Substitutions in a nanobody against a caspase-1-like protein

A helical surface that mixes greasy side chains, small hydroxyl groups and carboxylates poses an awkward chemical problem. A binder has to displace water from it, yet every polar group it covers then needs a new partner. The surface considered here belonged to a caspase-1-like protein from the smelt family, Osmeridae, and the sequence used may represent just one domain. The binder was a nanobody. All structures and effects on binding described below came from calculation, and none from experiment.

Target sequence: MAASELKGVRTQFVERVSKAVMDQLLDYLEDERVLITAEVEEIKEEHRQRAEKARHIIDAVLRKGDAACDKFLTSFQTIDGTLYNELQLRPRPV

Starting nanobody sequence: QVQLQESGGGLVQAGGSLRLSCAASGSGLTILAMGWYRQAPGKEREQVAGILTPRFKVYADSVKGRFTISRDNDTVYLQMNSLKPEDTAVYYCAALFRDEERGGTLVLYWGQGTQVTVSS

Here is the predicted structure of the unmutated complex.
Amino acid sequence: MAASELKGVRTQFVERVSKAVMDQLLDYLEDERVLITAEVEEIKEEHRQRAEKARHIIDAVLRKGDAACDKFLTSFQTIDGTLYNELQLRPRPV
Amino acid sequence: QVQLQESGGGLVQAGGSLRLSCAASGSGLTILAMGWYRQAPGKEREQVAGILTPRFKVYADSVKGRFTISRDNDTVYLQMNSLKPEDTAVYYCAALFRDEERGGTLVLYWGQGTQVTVSS
Repeated sequence: MAASELKGVRTQFVERVSKAVMDQLLDYLEDERVLITAEVEEIKEEHRQRAEKARHIIDAVLRKGDAACDKFLTSFQTIDGTLYNELQLRPRPV
Repeated sequence: QVQLQESGGGLVQAGGSLRLSCAASGSGLTILAMGWYRQAPGKEREQVAGILTPRFKVYADSVKGRFTISRDNDTVYLQMNSLKPEDTAVYYCAALFRDEERGGTLVLYWGQGTQVTVSS
């Protein structure tokens, strides 16, 4: 289900995510071993344009399966909750 | 149902400190992450800090070095040091859940908020 959720927001993520948020996402994904160091360095070195970097990050995570997508989504919400909420339904008050 | 109860707000002079806490209770759902948002009058609500694991914490640039987030089970804390008048806002505790009834969608809940006022 996490993979389907991530696919649903792919276009808007690519259009709207900042470089700073992407750097934090890459740090977390490497620390959690969703992406290995070589993958992170490739993304940073070969995809310098913001949108292309965003596409490579999200597509790399999608290829890694549902558990990887879950870690991406939870970290994305935590790192940039404002953007995450704009791409999803509004947060529910308790 | 999830309930989030913030405490620790109040009035403090610039340069002072406050410690906010928030306990989550209710449905028995696993809390994936916790954090703090704030909203000043006339401004949009902004994320202040979040915690995914003890090793992975995030902070807004405006509070880095002054605020520290921590978590103990279902209770999250925000230690606020070197407070400035611009930190004046309602602070909301937030908790992230996976809503299994809606196909595992991530849902962010937050409470009623606690007022923090920093006088100059």

Residues are numbered sequentially along each chain, without any antibody numbering scheme. A script chose the substitutions. Each variant was made from, and compared with, the working design, meaning the best one up to that point.

1. The first variant was I51K/G103A. In CDR2, I51 only grazed the target's T78, and G103 in CDR3 was just as loosely associated with target M1. Together the substitutions were predicted to weaken binding greatly, and they were dropped. The variant had no reliable docked structure. Such slight contacts explained little, although a charge in place of isoleucine or a methyl group on a flexible glycine could each have disturbed a loop.

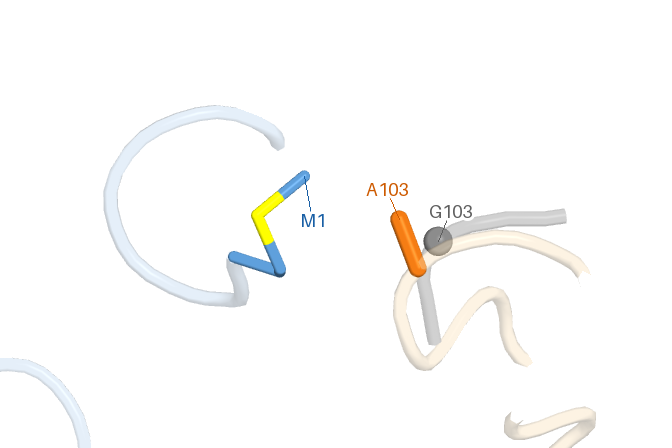
G103A near target M1, laid onto the working design's pose, with the old side chain gray, the new one orange and target residues blue. These views use one predicted model apiece and draw its polar contacts as dashes; some don't hold up in repeat predictions, and the text doesn't count them.

2. R98Y replaced a CDR3 arginine that formed salt bridges with the target's E5 and D70. Much weaker binding was predicted, so R98 stayed. No binding mode could be assigned with confidence. Tyrosine can donate a hydrogen bond but carries no positive charge, and the likely cost was leaving these carboxylates without their counterion.

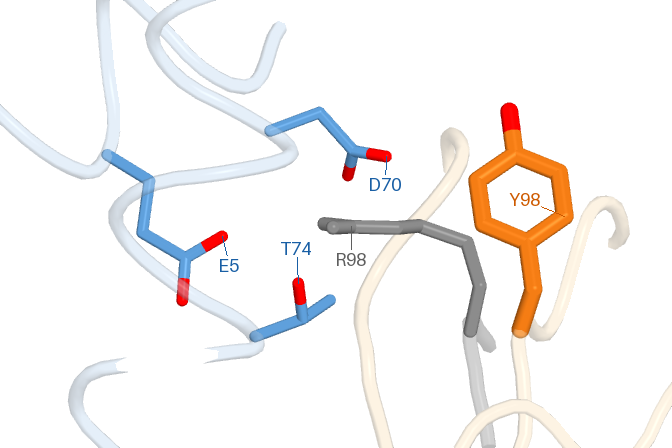
R98Y superimposed on the working design's pose, with target E5, D70 and T74.

3. In CDR3, T105S removed a methyl group from a residue that barely reached target E5. Predicted binding was essentially unchanged, and the substitution was not adopted. Serine made the same marginal contact with E5, which suggested that the methyl group had contributed little.

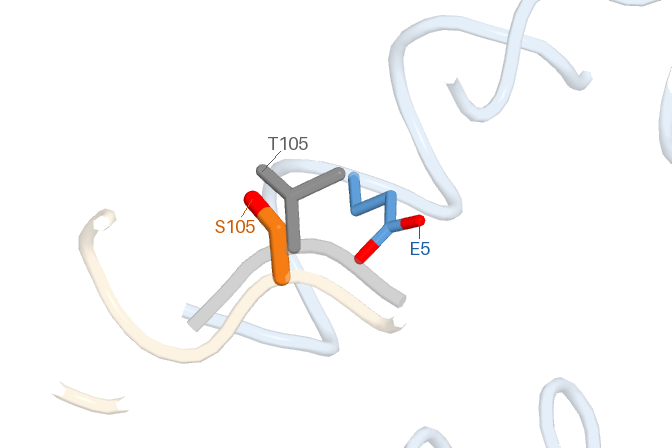
T105S beside target E5.

4. L32Y/I51R altered CDR1 and CDR2 together. L32 had brushed the target's T74, and I51 its T78. The pair was predicted to weaken binding severely and was discarded. With no dependable model of the complex, the effect could not be divided between the substitutions. As in the first variant, however, a long, charged side chain had replaced I51.

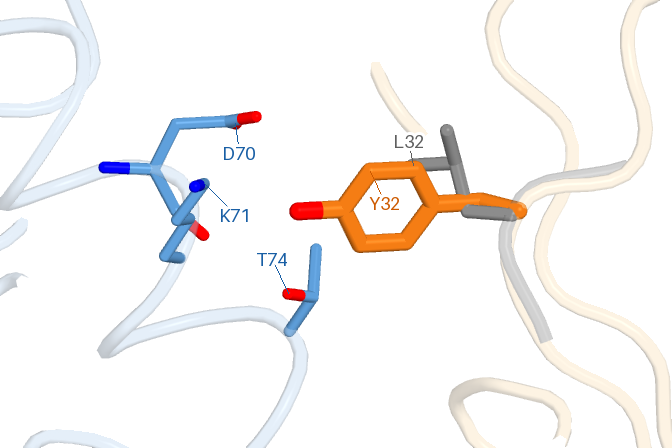
L32Y overlaid on the working design's pose, near target D70, K71 and T74.

5. V107Y put a large aromatic ring in CDR3 where valine had made only glancing contact with target R92. The calculation pointed to weaker binding, and valine was retained. The variant's placement on the target was uncertain, and the old contact offered no clear explanation. Possibly the compact, branched valine helped the loop hold its shape.

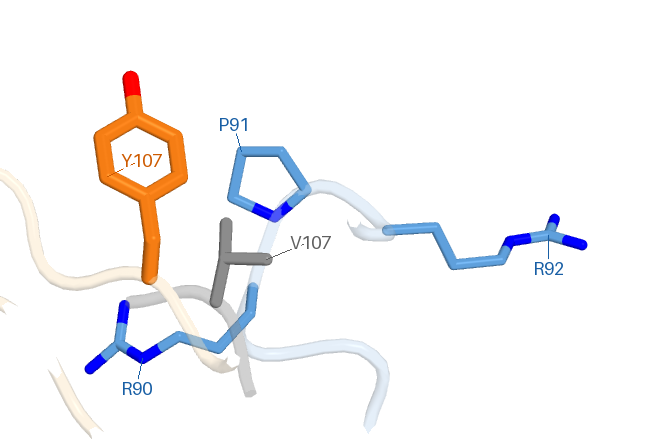
V107Y with target R90, P91 and R92.

6. L52Y changed a CDR2 leucine that nestled against the target's Y28, T74, S75 and T78. This was predicted to weaken binding sharply, leaving the working design as it was. No trustworthy pose emerged. A leucine so well surrounded probably had little spare room, and a longer, rigid tyrosine may have held the surfaces apart.

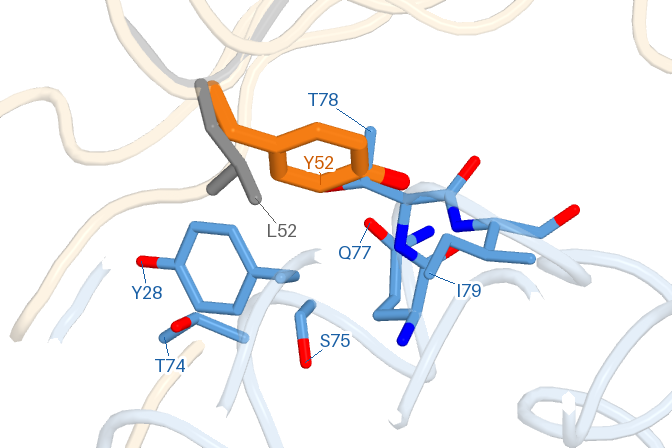
L52Y placed on the working design's pose, among target Y28, T74, S75, Q77, T78 and I79.

7. F56, also in CDR2, rested its ring against target Y28 and I79, and the next variant was F56P. Predicted binding fell steeply, and proline was rejected. The complex could not be modelled with confidence. Proline offers far less nonpolar surface than phenylalanine and also restricts the backbone, so lost packing and a distorted loop were both plausible causes.

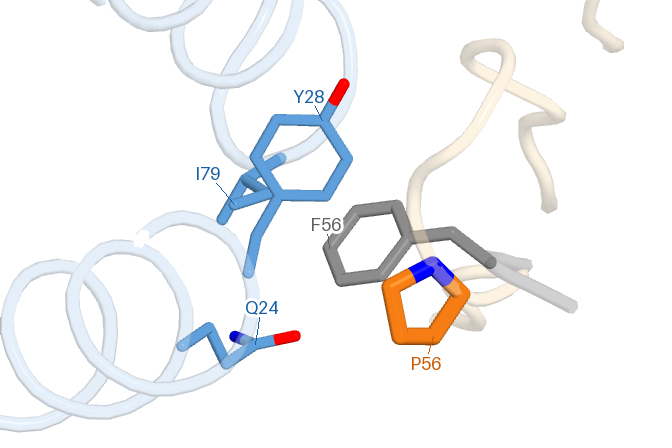
F56P mapped onto the working design's pose, with target Q24, Y28 and I79.

8. F56Y added a hydroxyl group to that same ring lying against target Y28 and I79. It was predicted to weaken binding, though less than proline had, and F56 remained. Again the docking was uncertain. Keeping the ring may have preserved some of the fit, while the hydroxyl may have been crowded or stripped of water without finding a partner. Both results at this position were consistent with a preference for a large, wholly nonpolar side chain.

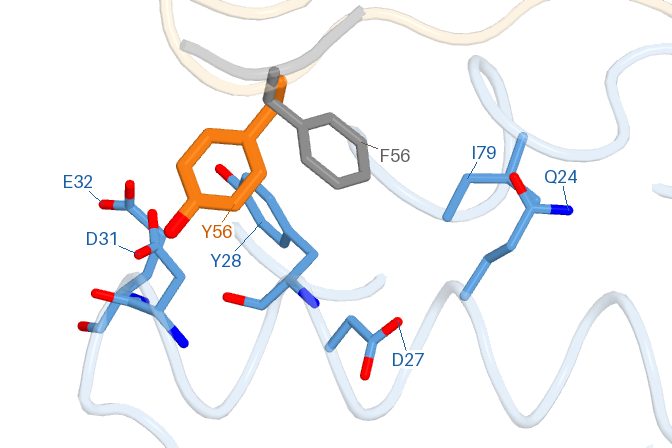
F56Y set on the working design's pose, with target Q24, D27, Y28, D31, E32 and I79.

9. Y109M exchanged the tyrosine at the end of CDR3, which leaned on the target's terminal V94, for a flexible methionine. The prediction showed no real change in binding, and Y109 was kept. M109 made no persistent contact with the target. The hydrogen bond from binder Y37 to target Q77 also disappeared, as did the backbone hydrogen bond between binder L108 and target R92. These interactions therefore seemed to matter little, a reminder that a contact visible in a model need not contribute much.

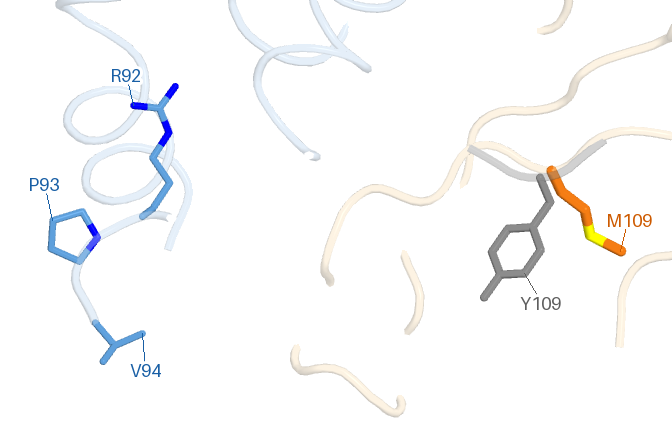
Y109M next to target R92, P93 and V94.

10. R98Y/T105S combined two CDR3 substitutions already tried singly, at the arginine paired with target E5 and D70 and the threonine that skimmed E5. The combination was predicted to weaken binding greatly and was set aside. It gave no credible pose. Because T105S alone had been neutral and R98Y alone very damaging, loss of the arginine was the probable cause.

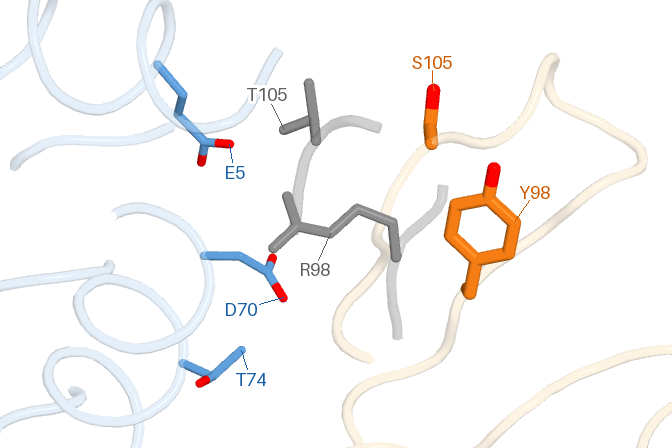
R98Y/T105S laid onto the working design's pose, with target E5, D70 and T74.

11. L96Y enlarged a CDR3 leucine that lay against the target's T74 and Q77. A large loss of binding was predicted, so the working design kept its leucine. The variant could not be placed reliably. Either the bulk of the ring or the burial of its hydroxyl might have been responsible, and this variant could not distinguish them.

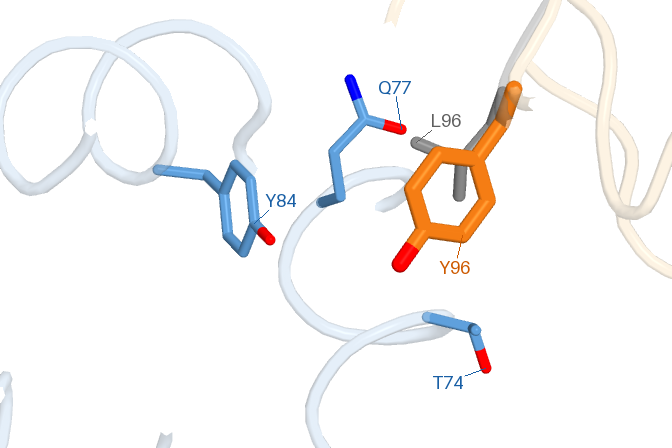
L96Y superimposed on the working design's pose, with target T74, Q77 and Y84.

12. R98L/E101A removed opposite charges from CDR3. R98 had been paired with target E5 and D70, whereas E101 had no lasting contact with the target. Binding was predicted to be far weaker, and neither substitution was carried forward. No convincing complex was obtained. An effect of E101A could not be excluded, but every variant lacking R98 had now fared badly. Since this one preserved the loop's net charge, the placement of the positive charge appeared to matter more than the total.

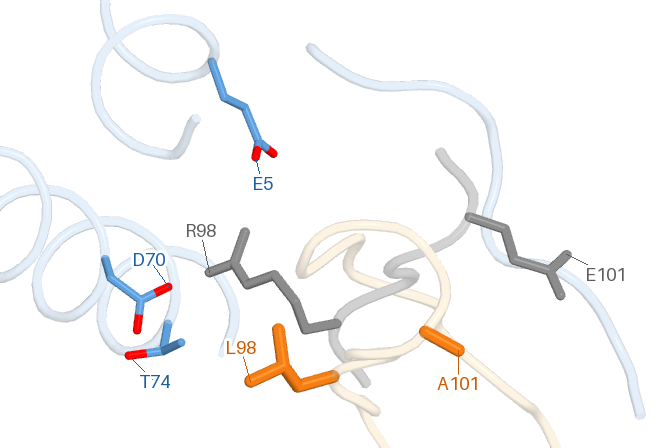
R98L/E101A overlaid on the working design's pose, with target E5, D70 and T74.

13. L108T introduced a smaller, polar residue into CDR3. The leucine had packed against target P91, and its backbone had hydrogen-bonded to that of R92. The substitution was predicted to strengthen binding and entered the working design. T108 gave up those contacts with the target's tail and lightly touched Q77 and N85 instead. Elsewhere, binder Y37 lost its hydrogen bond to target Q77 but settled against G81, binder F56 gained packing with T78, and binder R55 lost its salt bridge to D31. Threonine's own contacts were too slight to explain the gain, which may have come from a small reseating of the nanobody on the helices.

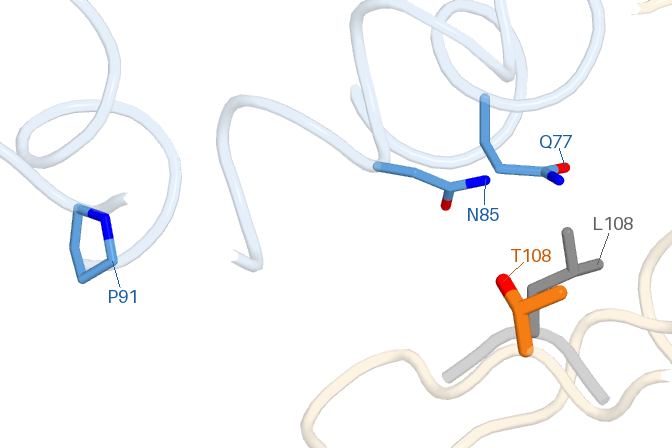
L108T with target Q77, N85 and P91.

14. I51Q changed only the CDR2 isoleucine that grazed target T78. It was predicted to weaken binding drastically, and I51 was retained. The resulting pose was unreliable. Lysine and arginine at this position had been tested alongside other substitutions, but here a neutral polar residue was damaging by itself. Isoleucine probably served a structural role, packing within the nanobody and supporting the loop that presented L52 and F56.

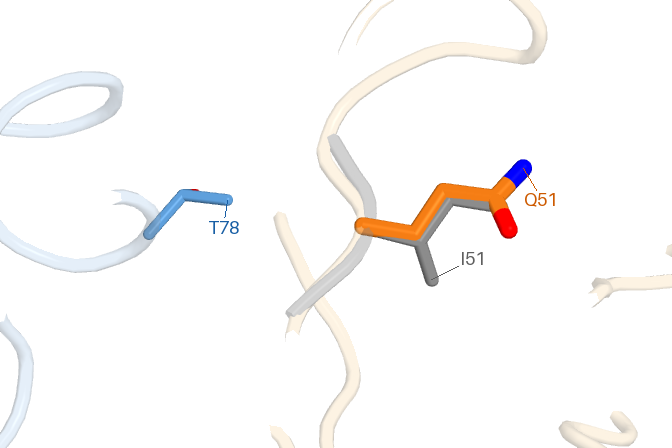
I51Q placed on the working design's pose, near target T78.

15. L32R put a positive charge in CDR1, where leucine had barely met target T74. Stronger binding was predicted, and the variant became the working design. R32 packed against T74 and formed a salt bridge with target D70. The salt bridge from binder R98 to target E5, seen in the starting design, registered anew, and the backbone of binder L106 gained a hydrogen bond to E5. Arginine probably suited the position because its hydrocarbon stem could lie along the threonine while its charged tip reached a carboxylate that leucine could not engage.

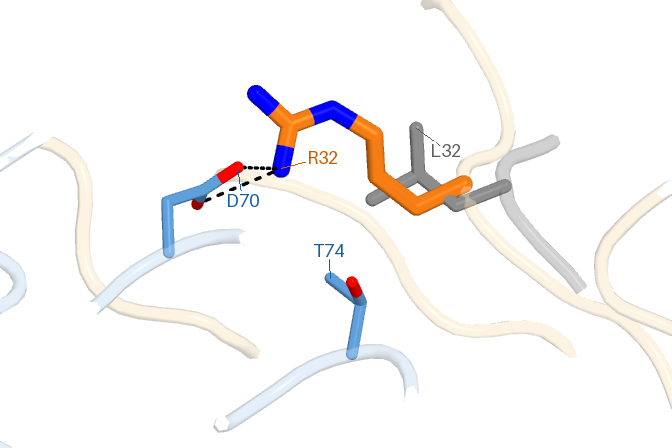
L32R with target D70 and T74.

16. A33T/L96F enlarged a residue in each of CDR1 and CDR3. A33 had lightly touched target Q77 and T78, while L96 by now packed against T74, Q77 and Y84. The pair was predicted to strengthen binding, and both substitutions were kept. T33 packed against target T78 and hydrogen-bonded to it, and F96 retained the leucine's partners. New hydrogen bonds joined binder R32 to target T74 and binder T108 to target N85. Meanwhile binder L52 lost its packing with S75 and T78, and L106 lost its hydrogen bond to E5. Better filling of the interface was a plausible reason for the gain, but neither substitution was tested alone. The acceptance of phenylalanine hinted that the hydroxyl had been the difficulty in L96Y, although that variant had been made in a different background.

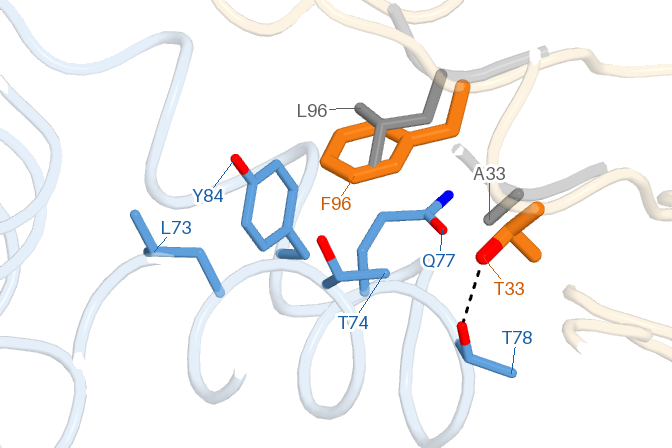
A33T/L96F with target L73, T74, Q77, T78 and Y84.

The best design overall was this last one, L32R/A33T/L96F/L108T relative to the start. It was predicted to bind far more strongly than the starting nanobody, and its interface was modelled with confidence.

Final nanobody sequence: QVQLQESGGGLVQAGGSLRLSCAASGSGLTIRTMGWYRQAPGKEREQVAGILTPRFKVYADSVKGRFTISRDNDTVYLQMNSLKPEDTAVYYCAAFFRDEERGGTLVTYWGQGTQVTVSS

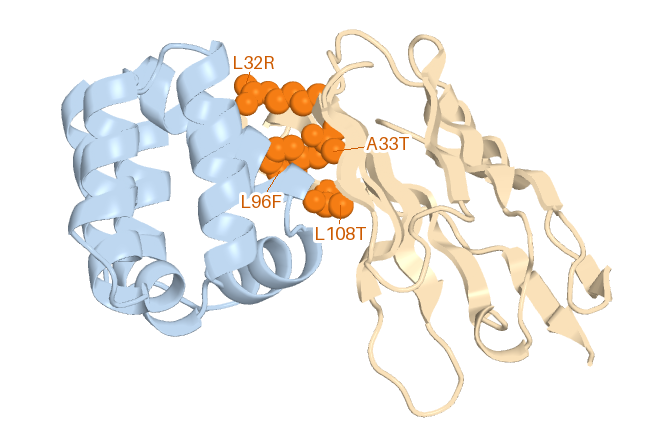
The whole final complex, with the target pale blue, the binder pale orange and the side chains that differ from the start shown as orange spheres.

For this target, the predictions favored positive charge aimed at the acidic patch, with binder R98 reaching E5 and D70 and binder R32 reaching D70. Along the neighboring helical surface they favored nonpolar side chains of well-matched size. Binder L52 lay against Y28 and T74, F56 against Y28, S75, T78 and I79, and F96 against T74, Q77 and Y84. Small hydroxyl-bearing residues suited positions 33 and 108, where they hydrogen-bonded to target T78 and N85, though the benefit of T33 was never separated from that of F96. Binder Y37, Q47, V58 and L106 completed the interface but were not varied.

The predictions argued against removing the charge at binder position 98, putting polar or charged residues at 51, placing proline at 56, or introducing tyrosine at 52, 56, 96 or 107. They were indifferent to serine at 105 and methionine at 109, and contacts with the target's C-terminal tail appeared dispensable. What they favored was a close nonpolar fit on the helices, with charges and hydroxyl groups placed where the target offered them a partner.